Mutating a minibinder against an anti-sigma regulatory factor

A phenylalanine sat on a helix of the target, an anti-sigma regulatory factor from Eubacteriales, offering an aromatic ring amid aliphatic and charged neighbours. Facing it was a helical minibinder of 69 residues. All structures and outcomes described here were computed, and none came from an assay.

Target sequence: MSGNFDEITINLPKKAEYLSFVRLTVSGLVSKIGFDIDTVEDIKVVVSEICSRIVSSDCDPNQYYDIKFKLYKDGFQAVFKVPHCLAQCLFEGDSGEFAKAIISSLTDEFSITCSDNCIITIGKNLGDSVNG

Starting binder sequence: SPPKKSAEEILKAMIDFYESLYRQNGGRKLTPKAREALVAILRVFLEKHGHTEEEIKEAQRELEARQNQ

Here is the predicted structure of the unmutated complex.
């Protein structure tokens, strides 16, 4: 698409050994956006938390999953397209509600939107709150 | 219903878990924003599960002590 963002998609096996690759990839991708280091650390934790839940789930027979990164001049999104069965179990229970709350607190956008599949989106804006 | 865990046990487990996630980013500690978020969310969670204000205050003191390490 023209103008406002680059899009990068990675396809990963559902194995915990690749979570460090995800964290490294996020660090490299967001480095050019101008986030401070604490914000980069928070984004990496949020993305890896979602990936860890996908990797650990037994609800989905797929052996691979995709992460789509959208890189804007002033922001970052990570987008996960998952089947309904996986979305239903990713954030079950008190542990899942806690995780959703922490993800929401560390990002500017967090949504789970379902139609034929479910789309999990997290986003972080390069804010102008540096003086707050 | 099963007996409730203490506020201190819940706080310690959640802090340890999130500290481990940040440590995986090269030995980092919780960010200030993550720490504030954890405190706020744990307070709501502890209240939801029947912990008293006094129990929650003690759990918050434990969080402060961990940050001074």
């Amino acid at each position: 698409m023209s103008g406002n963002f680059d899009e990068i998609t990675i396809n990963l096996p559902k194995k915990a050994e690749y979570l460090s690759f995800v964290r490294l990839t996020v660090s490299g991708l967001v480095s050019k956006i101008g986030f401070d280091i604490d914000t980069v650390e928070d984004i990496k934790v949020v993305v890896s938390e979602i990936c860890s839940r996908i990797v650990s789930s037994d609800c989905d027979p797929n052996q691979y999953y995709d992460i789509k990164f959208k890189l804007y001049k002033d922001g970052f999104q990570a987008v996960f397209k998952v089947p309904h069965c996986l979305a239903q179990c990713l954030f079950e229970g008190d542990s899942g509600e806690f995780a959703k709350a922490i993800i929401s607190s560390l990002t500017d956008e967090f949504s789970i939107t379902c139609s034929d599949n479910c789309i999990i989106t997290i986003g972080k804006n390069l804010g102008d709150s540096v003086n707050g | 219903s099963p007996p409730k865990k203490s506020a201190e046990e819940i706080l310690k487990a959640m802090i340890d878990f999130y500290e481990s996630l940040y440590r995986q980013n090269g030995g980092r500690k919780l960010t200030p924003k993550a720490r504030e978020a954890l405190v706020a969310i744990l307070r709501v969670f502890l209240e939801k599960h029947g912990h008293t204000e006094e129990e929650i205050k003690e759990a918050q003191r434990e969080l402060e002590a961990r940050q001074n390490q």

That ring, the target's Phe98, lay near its nonpolar Ala101, Ile102 and Leu106, while another target helix presented Val45 among the acidic Asp38, Glu41, Asp42 and Glu49. A script chose mutations in the binder, and each trial was compared with the best design so far, called the reference.

Trial 1 made Ile41Val/His49Ser in the binder's second helix. Ile41 had rested against the target's Ala101 and Ile102, and His49 had hydrogen-bonded to its Asp94. When these mutations went in, predicted affinity held about level, and the starting design remained the reference. Val41 kept the nonpolar contacts and added the target's Phe98, while Ser49 made no lasting contact, suggesting that the hydrogen bond was dispensable.

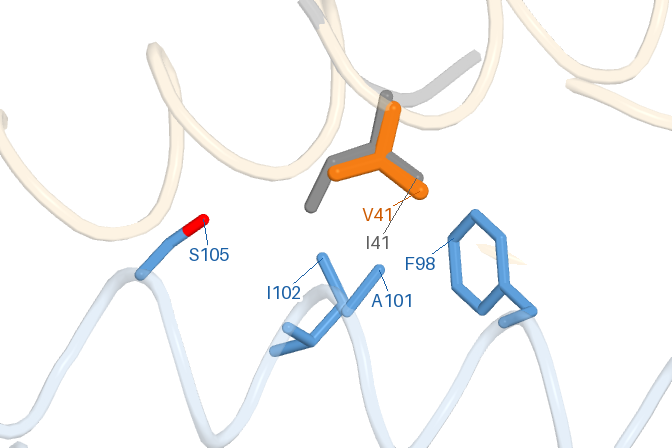
Ile41Val is shown with the old side chain in gray, the new in orange, and the target's Phe98, Ala101, Ile102 and Ser105 in blue. Throughout, dashed lines are the polar contacts of just the one model drawn; only those that persist from model to model count as bonds in the text.

Trial 2 made Ala37Arg/Leu38Glu/Leu42Lys in the same helix. Ala37 had grazed the target's Ile102 and Ser105, Leu38 had leaned on its Ile102, and Leu42 on its Phe98. Predicted affinity afterwards was greatly reduced. No reliable placement of the binder emerged, plausibly because charged side chains pay heavily to shed water against a nonpolar surface.

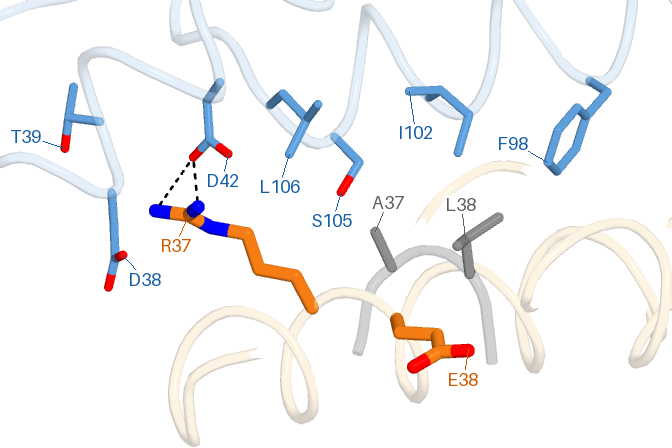
Ala37Arg/Leu38Glu is shown with target residues including Asp42, Phe98, Ile102 and Leu106.

Trial 3 made Leu21Tyr/Leu38Val/Lys48Tyr. Leu21, in the first helix, had touched the target's Val45 and Leu38 its Ile102, while Lys48 had no regular partner. All told, the variant was predicted to bind far more weakly. Tyr21 and Val38 kept those contacts, but the binder's Tyr18 left the target's Ile102, and the binder's Tyr22 lost its hydrogen bond to the target's Asp42. The altered side-chain sizes may have disturbed neighbouring packing.

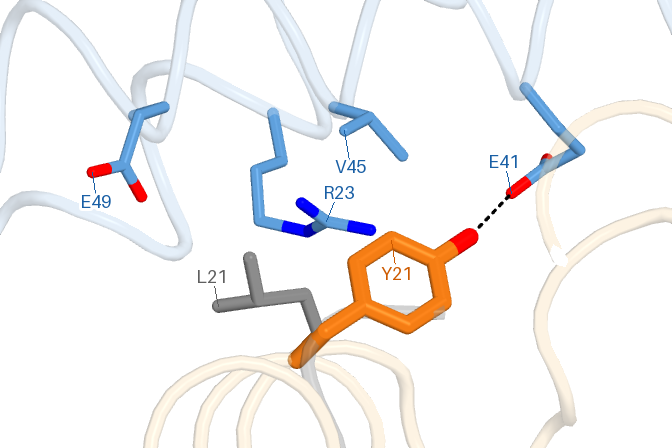
Leu21Tyr is shown with the target's Arg23, Glu41, Val45 and Glu49.

Trial 4 made Tyr18Arg/Asn25Arg/Leu38Arg. Tyr18 and Leu38 had lain against the target's Ile102, and Asn25 had hydrogen-bonded to its Glu41. The variant showed sharply reduced binding in the prediction. Arg25 formed a salt bridge with that glutamate and Arg38 still met the isoleucine, but Arg18 disengaged. The ion pair apparently could not offset placing charges where nonpolar packing had been.

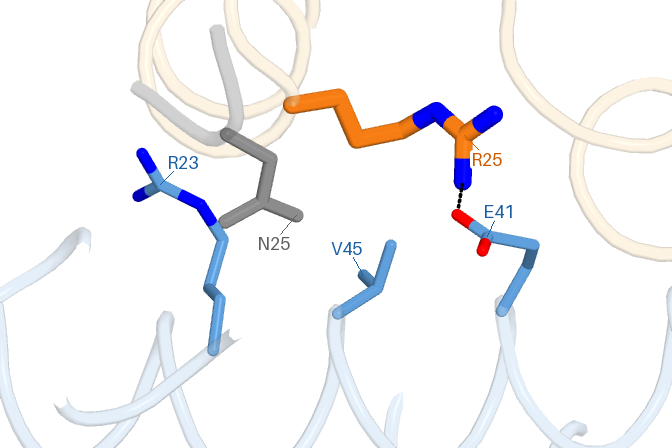
Asn25Arg is shown with the target's Arg23, Glu41 and Val45, the old binder laid onto the new pose.

Trial 5 made Leu21Tyr/Leu42Arg, replacing leucines that had touched the target's Val45 and Phe98, respectively. The computed outcome was a severely destabilized complex. The binder could not be positioned with confidence. Charge near the aromatic ring was one possible cause, and extra bulk at binder position 21 another.

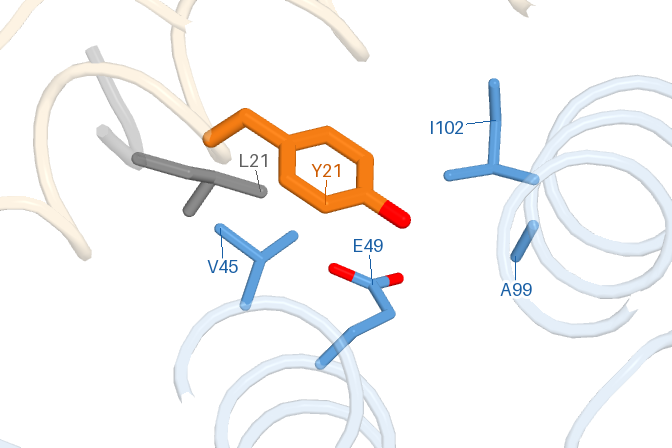
Leu21Tyr is shown with the target's Val45, Glu49, Ala99 and Ile102.

Trial 6 made Glu36Asp/Leu42Ile in the second helix. Glu36 had no lasting target contact, and Leu42 had met the target's Phe98. The predicted binding call was a gain, and this variant became the reference. Neither new residue held onto the target, but the binder's Leu11, Met14 and Tyr18 gained contacts with the target's Phe98, Ser95 and Val45, respectively. The benefit may have been indirect, with a differently branched nonpolar side chain adjusting how the helices sat.

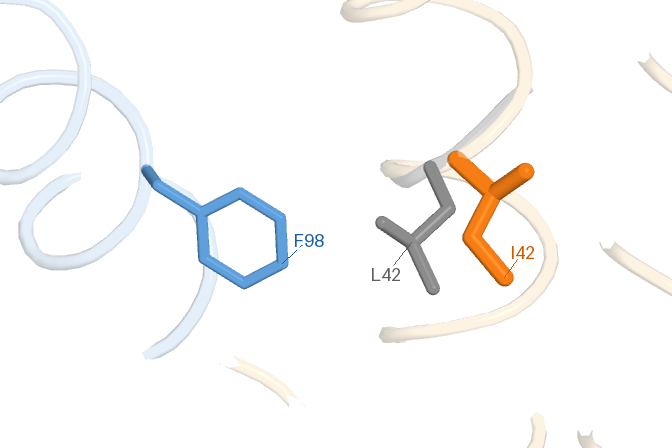
Leu42Ile is shown with the target's Phe98.

Trial 7 made Tyr22Leu/Ile41Met. Tyr22, in the first helix, had touched the target's Glu41 and Val45 and hydrogen-bonded to its Asp42, while Ile41 had covered its Phe98, Ala101 and Ile102. With these mutations in place, predicted affinity rose, and both entered the reference. Met41 kept the same partners, Leu22 had none that persisted, and the binder shifted. Its Lys5 now paired with the target's Asp94, and its Ala13 and Phe17 reached the target's Phe98 and Ser95, although the contacts gained in trial 6 disappeared. The new seating perhaps mattered more than either side chain's own contacts.

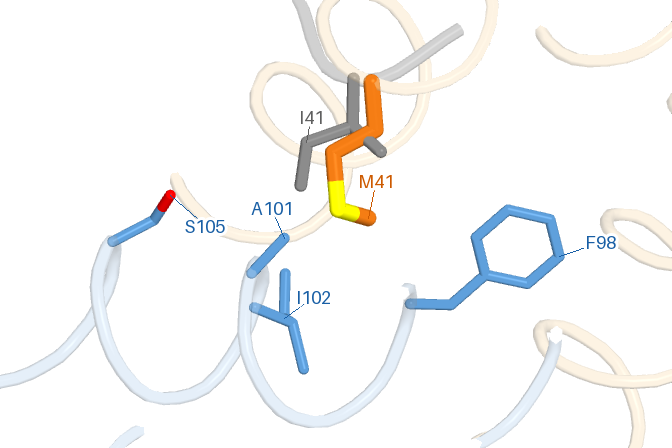
Ile41Met is shown with the target's Phe98, Ala101, Ile102 and Ser105.

Trial 8 made Leu30Ser/Lys33Glu/Phe45Arg. Leu30, in a loop, had brushed the target's Val45. In the second helix, Lys33 had lain on the target's Leu106 near its Lys124, and Phe45 on its Glu97 and Phe98. Modelled affinity after the change was much lower, with no dependable bound arrangement. Losing nonpolar side chains may have outweighed any relief of repulsion between the lysines.

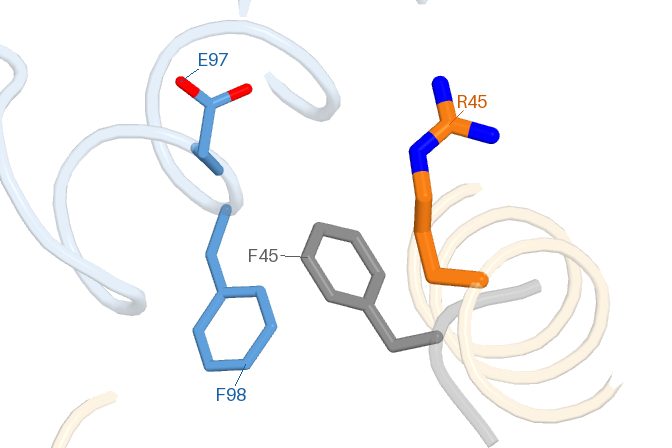
Phe45Arg is shown with the target's Glu97 and Phe98, the variant laid onto the earlier design's pose.

Trial 9 made Lys5Arg/Arg28Ala, both in loops. Lys5 had formed a salt bridge with the target's Asp94, and Arg28 had sat near its similarly charged Arg23 and Lys44. All told, the variant was predicted to bind much as before, and it was not kept. Arg5 preserved the bridge, as suits an exchange of positive residues, while Ala28 made no stable contact. Any repulsion removed was probably minor.

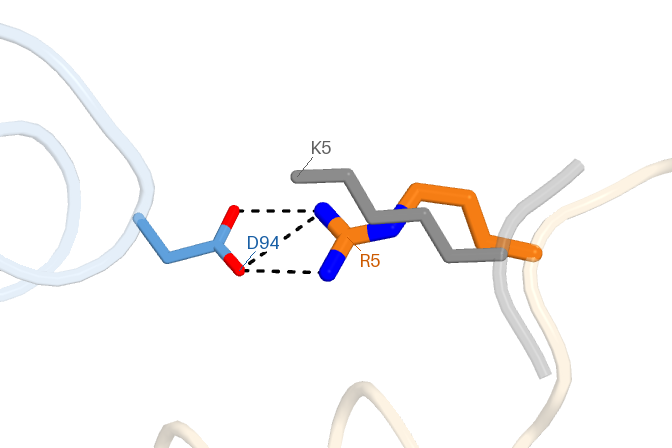
Lys5Arg is shown with the target's Asp94.

Trial 10 made Met14Val/Phe17His in the first helix. Met14 had touched the target's Phe98, and Phe17 had spanned its Ser95, Phe98, Ala99 and Ile102. The variant showed reduced predicted binding. Val14 kept its partner, but His17 reached only the target's Phe98 and Ala99, and the binder's Met41 also lost the target's Ile102. A smaller, more polar ring probably filled this patch less well, though the valine could have contributed.

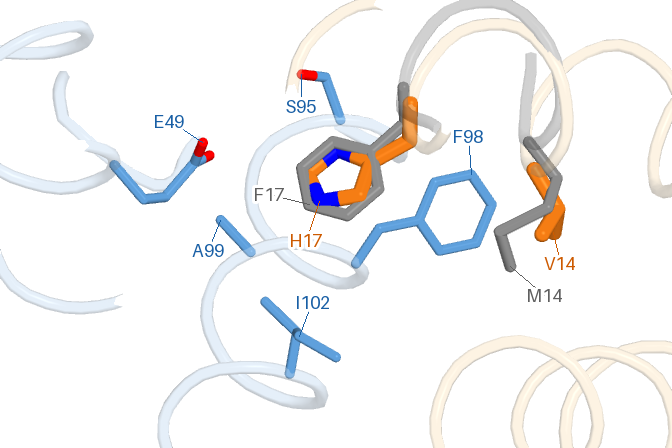
Met14Val/Phe17His is shown with the target's Glu49, Ser95, Phe98, Ala99 and Ile102.

Trial 11 made Ala13Ile/Phe17Leu/Phe45Ala, changing residues that had all bordered the target's Phe98. The modelled outcome was a less stable complex. Ile13 added the target's Asp94 and Ser95, but Leu17 lost its Ser95 and Ile102, and Ala45 lost its Glu97. Removing the aromatic rings seemingly cost more than any added packing returned.

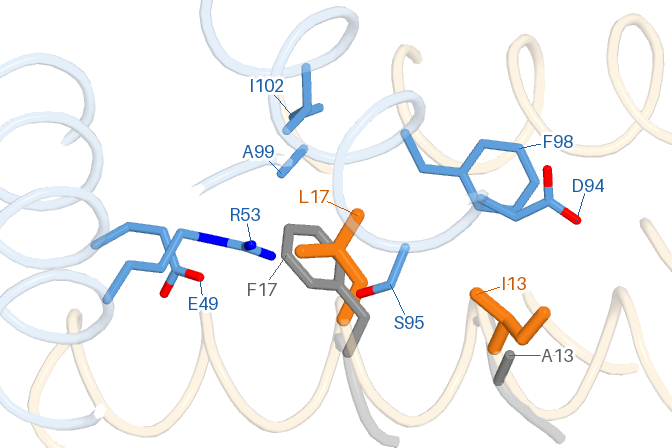
Ala13Ile/Phe17Leu is shown with target residues including Asp94, Ser95, Phe98 and Ile102.

Trial 12 made Leu22Tyr/Val44Ala/His51Arg, in the first helix, second helix and following loop, at positions without lasting target contacts. The computed binding call was essentially no change, so the reference stood. The new residues also stayed unengaged, although the binder's Arg28 gained a salt bridge with the target's Glu41. The restored tyrosine did not recover its old partners, presumably because the binder had moved.

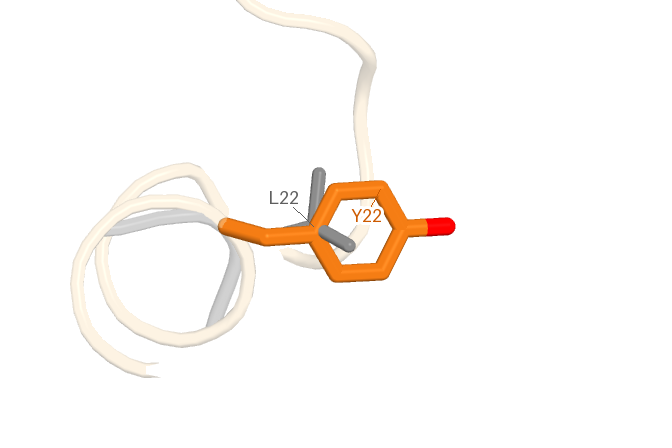
Leu22Tyr is shown, with no target residue close enough to be drawn.

Trial 13 made Ile10Val/Phe17Ile in the first helix. Ile10 had only skimmed the target's Phe98, whereas Phe17 had stretched from its Ser95 to its Ile102. When this pair went in, predicted affinity fell. Val10 remained marginal, and Ile17 kept every partner except the target's Ile102. Histidine, leucine and isoleucine had now all missed that residue, suggesting that phenylalanine's reach mattered beyond simple hydrophobicity, though none was tested alone.

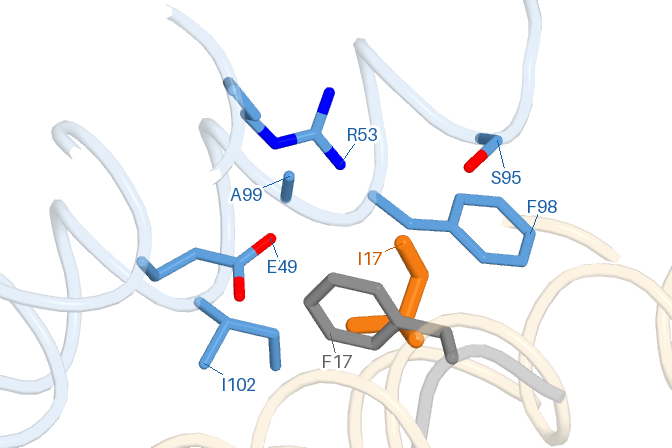
Phe17Ile is shown with target residues including Ser95, Phe98, Ala99 and Ile102.

Trial 14 made Met41Ile/His51Arg/Glu58Ala. Met41 had covered the target's Phe98, Ala101 and Ile102, while His51 and the third helix's Glu58 had no regular target partners. Predicted affinity afterwards was improved, and the variant became the reference. Ile41 touched the same residues and the other two remained unengaged, so the contacts did not explain the gain. A more positive binder might have suited the acidic site, but no variant isolated that effect.

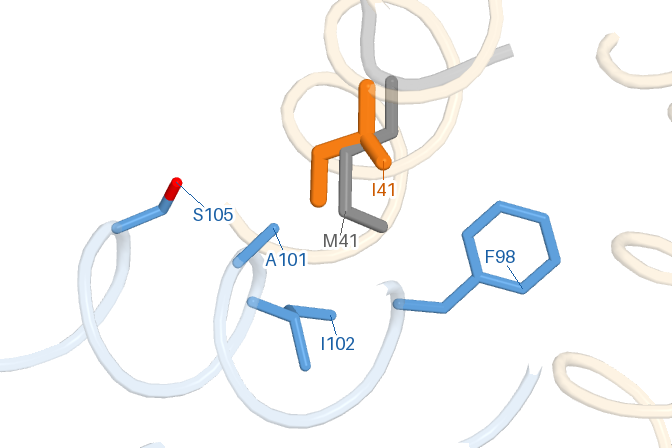
Met41Ile is shown with the target's Phe98, Ala101, Ile102 and Ser105.

Trial 15 made Ala37Leu/Phe45His. Ala37 had lightly touched the target's Ile102 and Ser105, and Phe45 had rested on its Glu97 and Phe98. Overall, the variant was expected to bind about equally well, and it was not carried forward. Leu37 settled onto the target's Ile102, Ser105 and Leu106, though the binder's Ala34 lost that leucine. His45 retained the ring's contacts and hydrogen-bonded to the target's Asp94. Gains and losses may have cancelled.

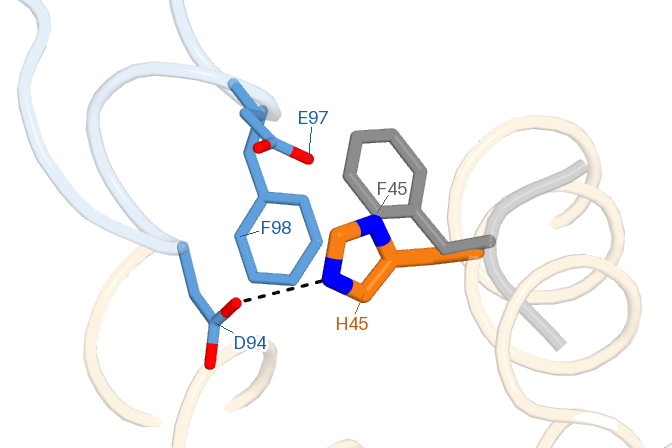
Phe45His is shown with the target's Asp94, Glu97 and Phe98.

Trial 16 made Ile10Tyr/Ala13Ser/Thr31Ile. Ile10 had grazed the target's Phe98 and Ala13 had sat against it, while Thr31, in a loop, had touched the target's Asp38 and hydrogen-bonded to its Asp42. The variant showed greatly reduced binding in the model. Tyr10 and Ser13 kept similar contacts, but Ile31 lay against the target's Asp38 and Glu41 without a hydrogen bond. The binder's Lys33 paired with the target's Asp42 instead. Losing a hydroxyl among acids, or adding one beside the aromatic ring, could have been responsible.

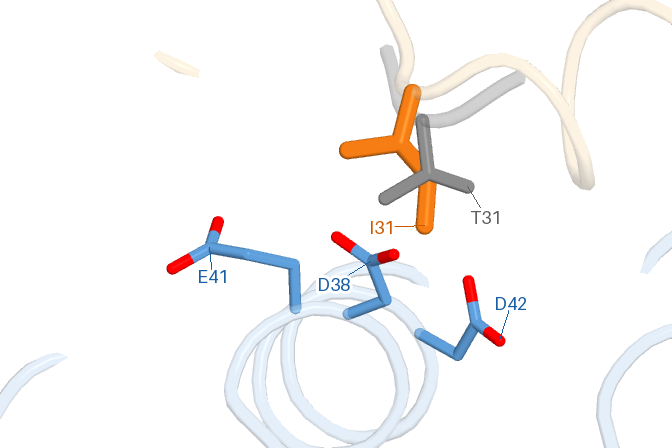
Thr31Ile is shown with the target's Asp38, Glu41 and Asp42.

The best design was the one from trial 14, predicted to bind far better than the start. It carried Tyr22Leu/Glu36Asp/Leu42Ile/His51Arg/Glu58Ala, with position 41 back at isoleucine. None of the changed residues steadily touched the target in its confidently modelled interface, so their benefit was probably indirect.

Final binder sequence: SPPKKSAEEILKAMIDFYESLLRQNGGRKLTPKARDALVAIIRVFLEKHGRTEEEIKAAQRELEARQNQ

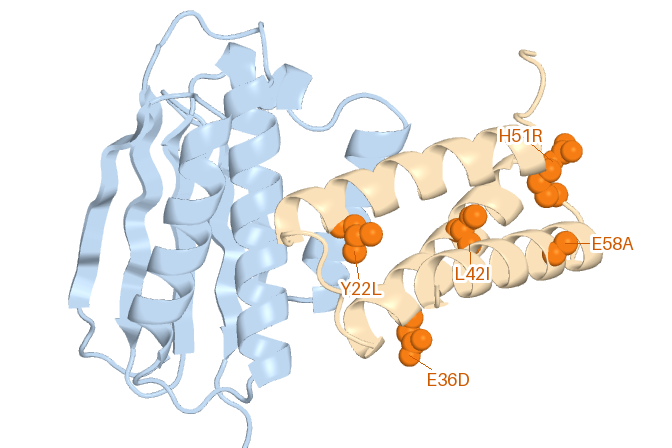
The whole final complex is shown with the target in pale blue, the binder in pale orange, and side chains that differ from the start as orange spheres.

Above all, the predictions favored a nonpolar cover over the target's Phe98, Ala101, Ile102 and Leu106, supplied by the binder's Ala13, Met14, Phe17, Ala34, Leu38, Ile41 and Phe45. Binder position 17 did best with phenylalanine and position 38 with leucine. Position 41 accepted isoleucine, valine or methionine, and position 45 a phenylalanine or histidine ring. Around this core, the favored design met the target's acids with polar or positive partners: lysine at binder position 5 for Asp94, with arginine also tolerated, Gln24 for Glu49, Thr31 for Asp42, and the apparently less essential Arg28 for Glu41.

The predictions disfavored variants with charge at binder positions 38 or 42, arginine at 18 or 45, tyrosine in place of Leu21, smaller side chains at 17, or isoleucine in place of Thr31. Because these mutations always came with others, each is a pattern to avoid rather than a proven cause.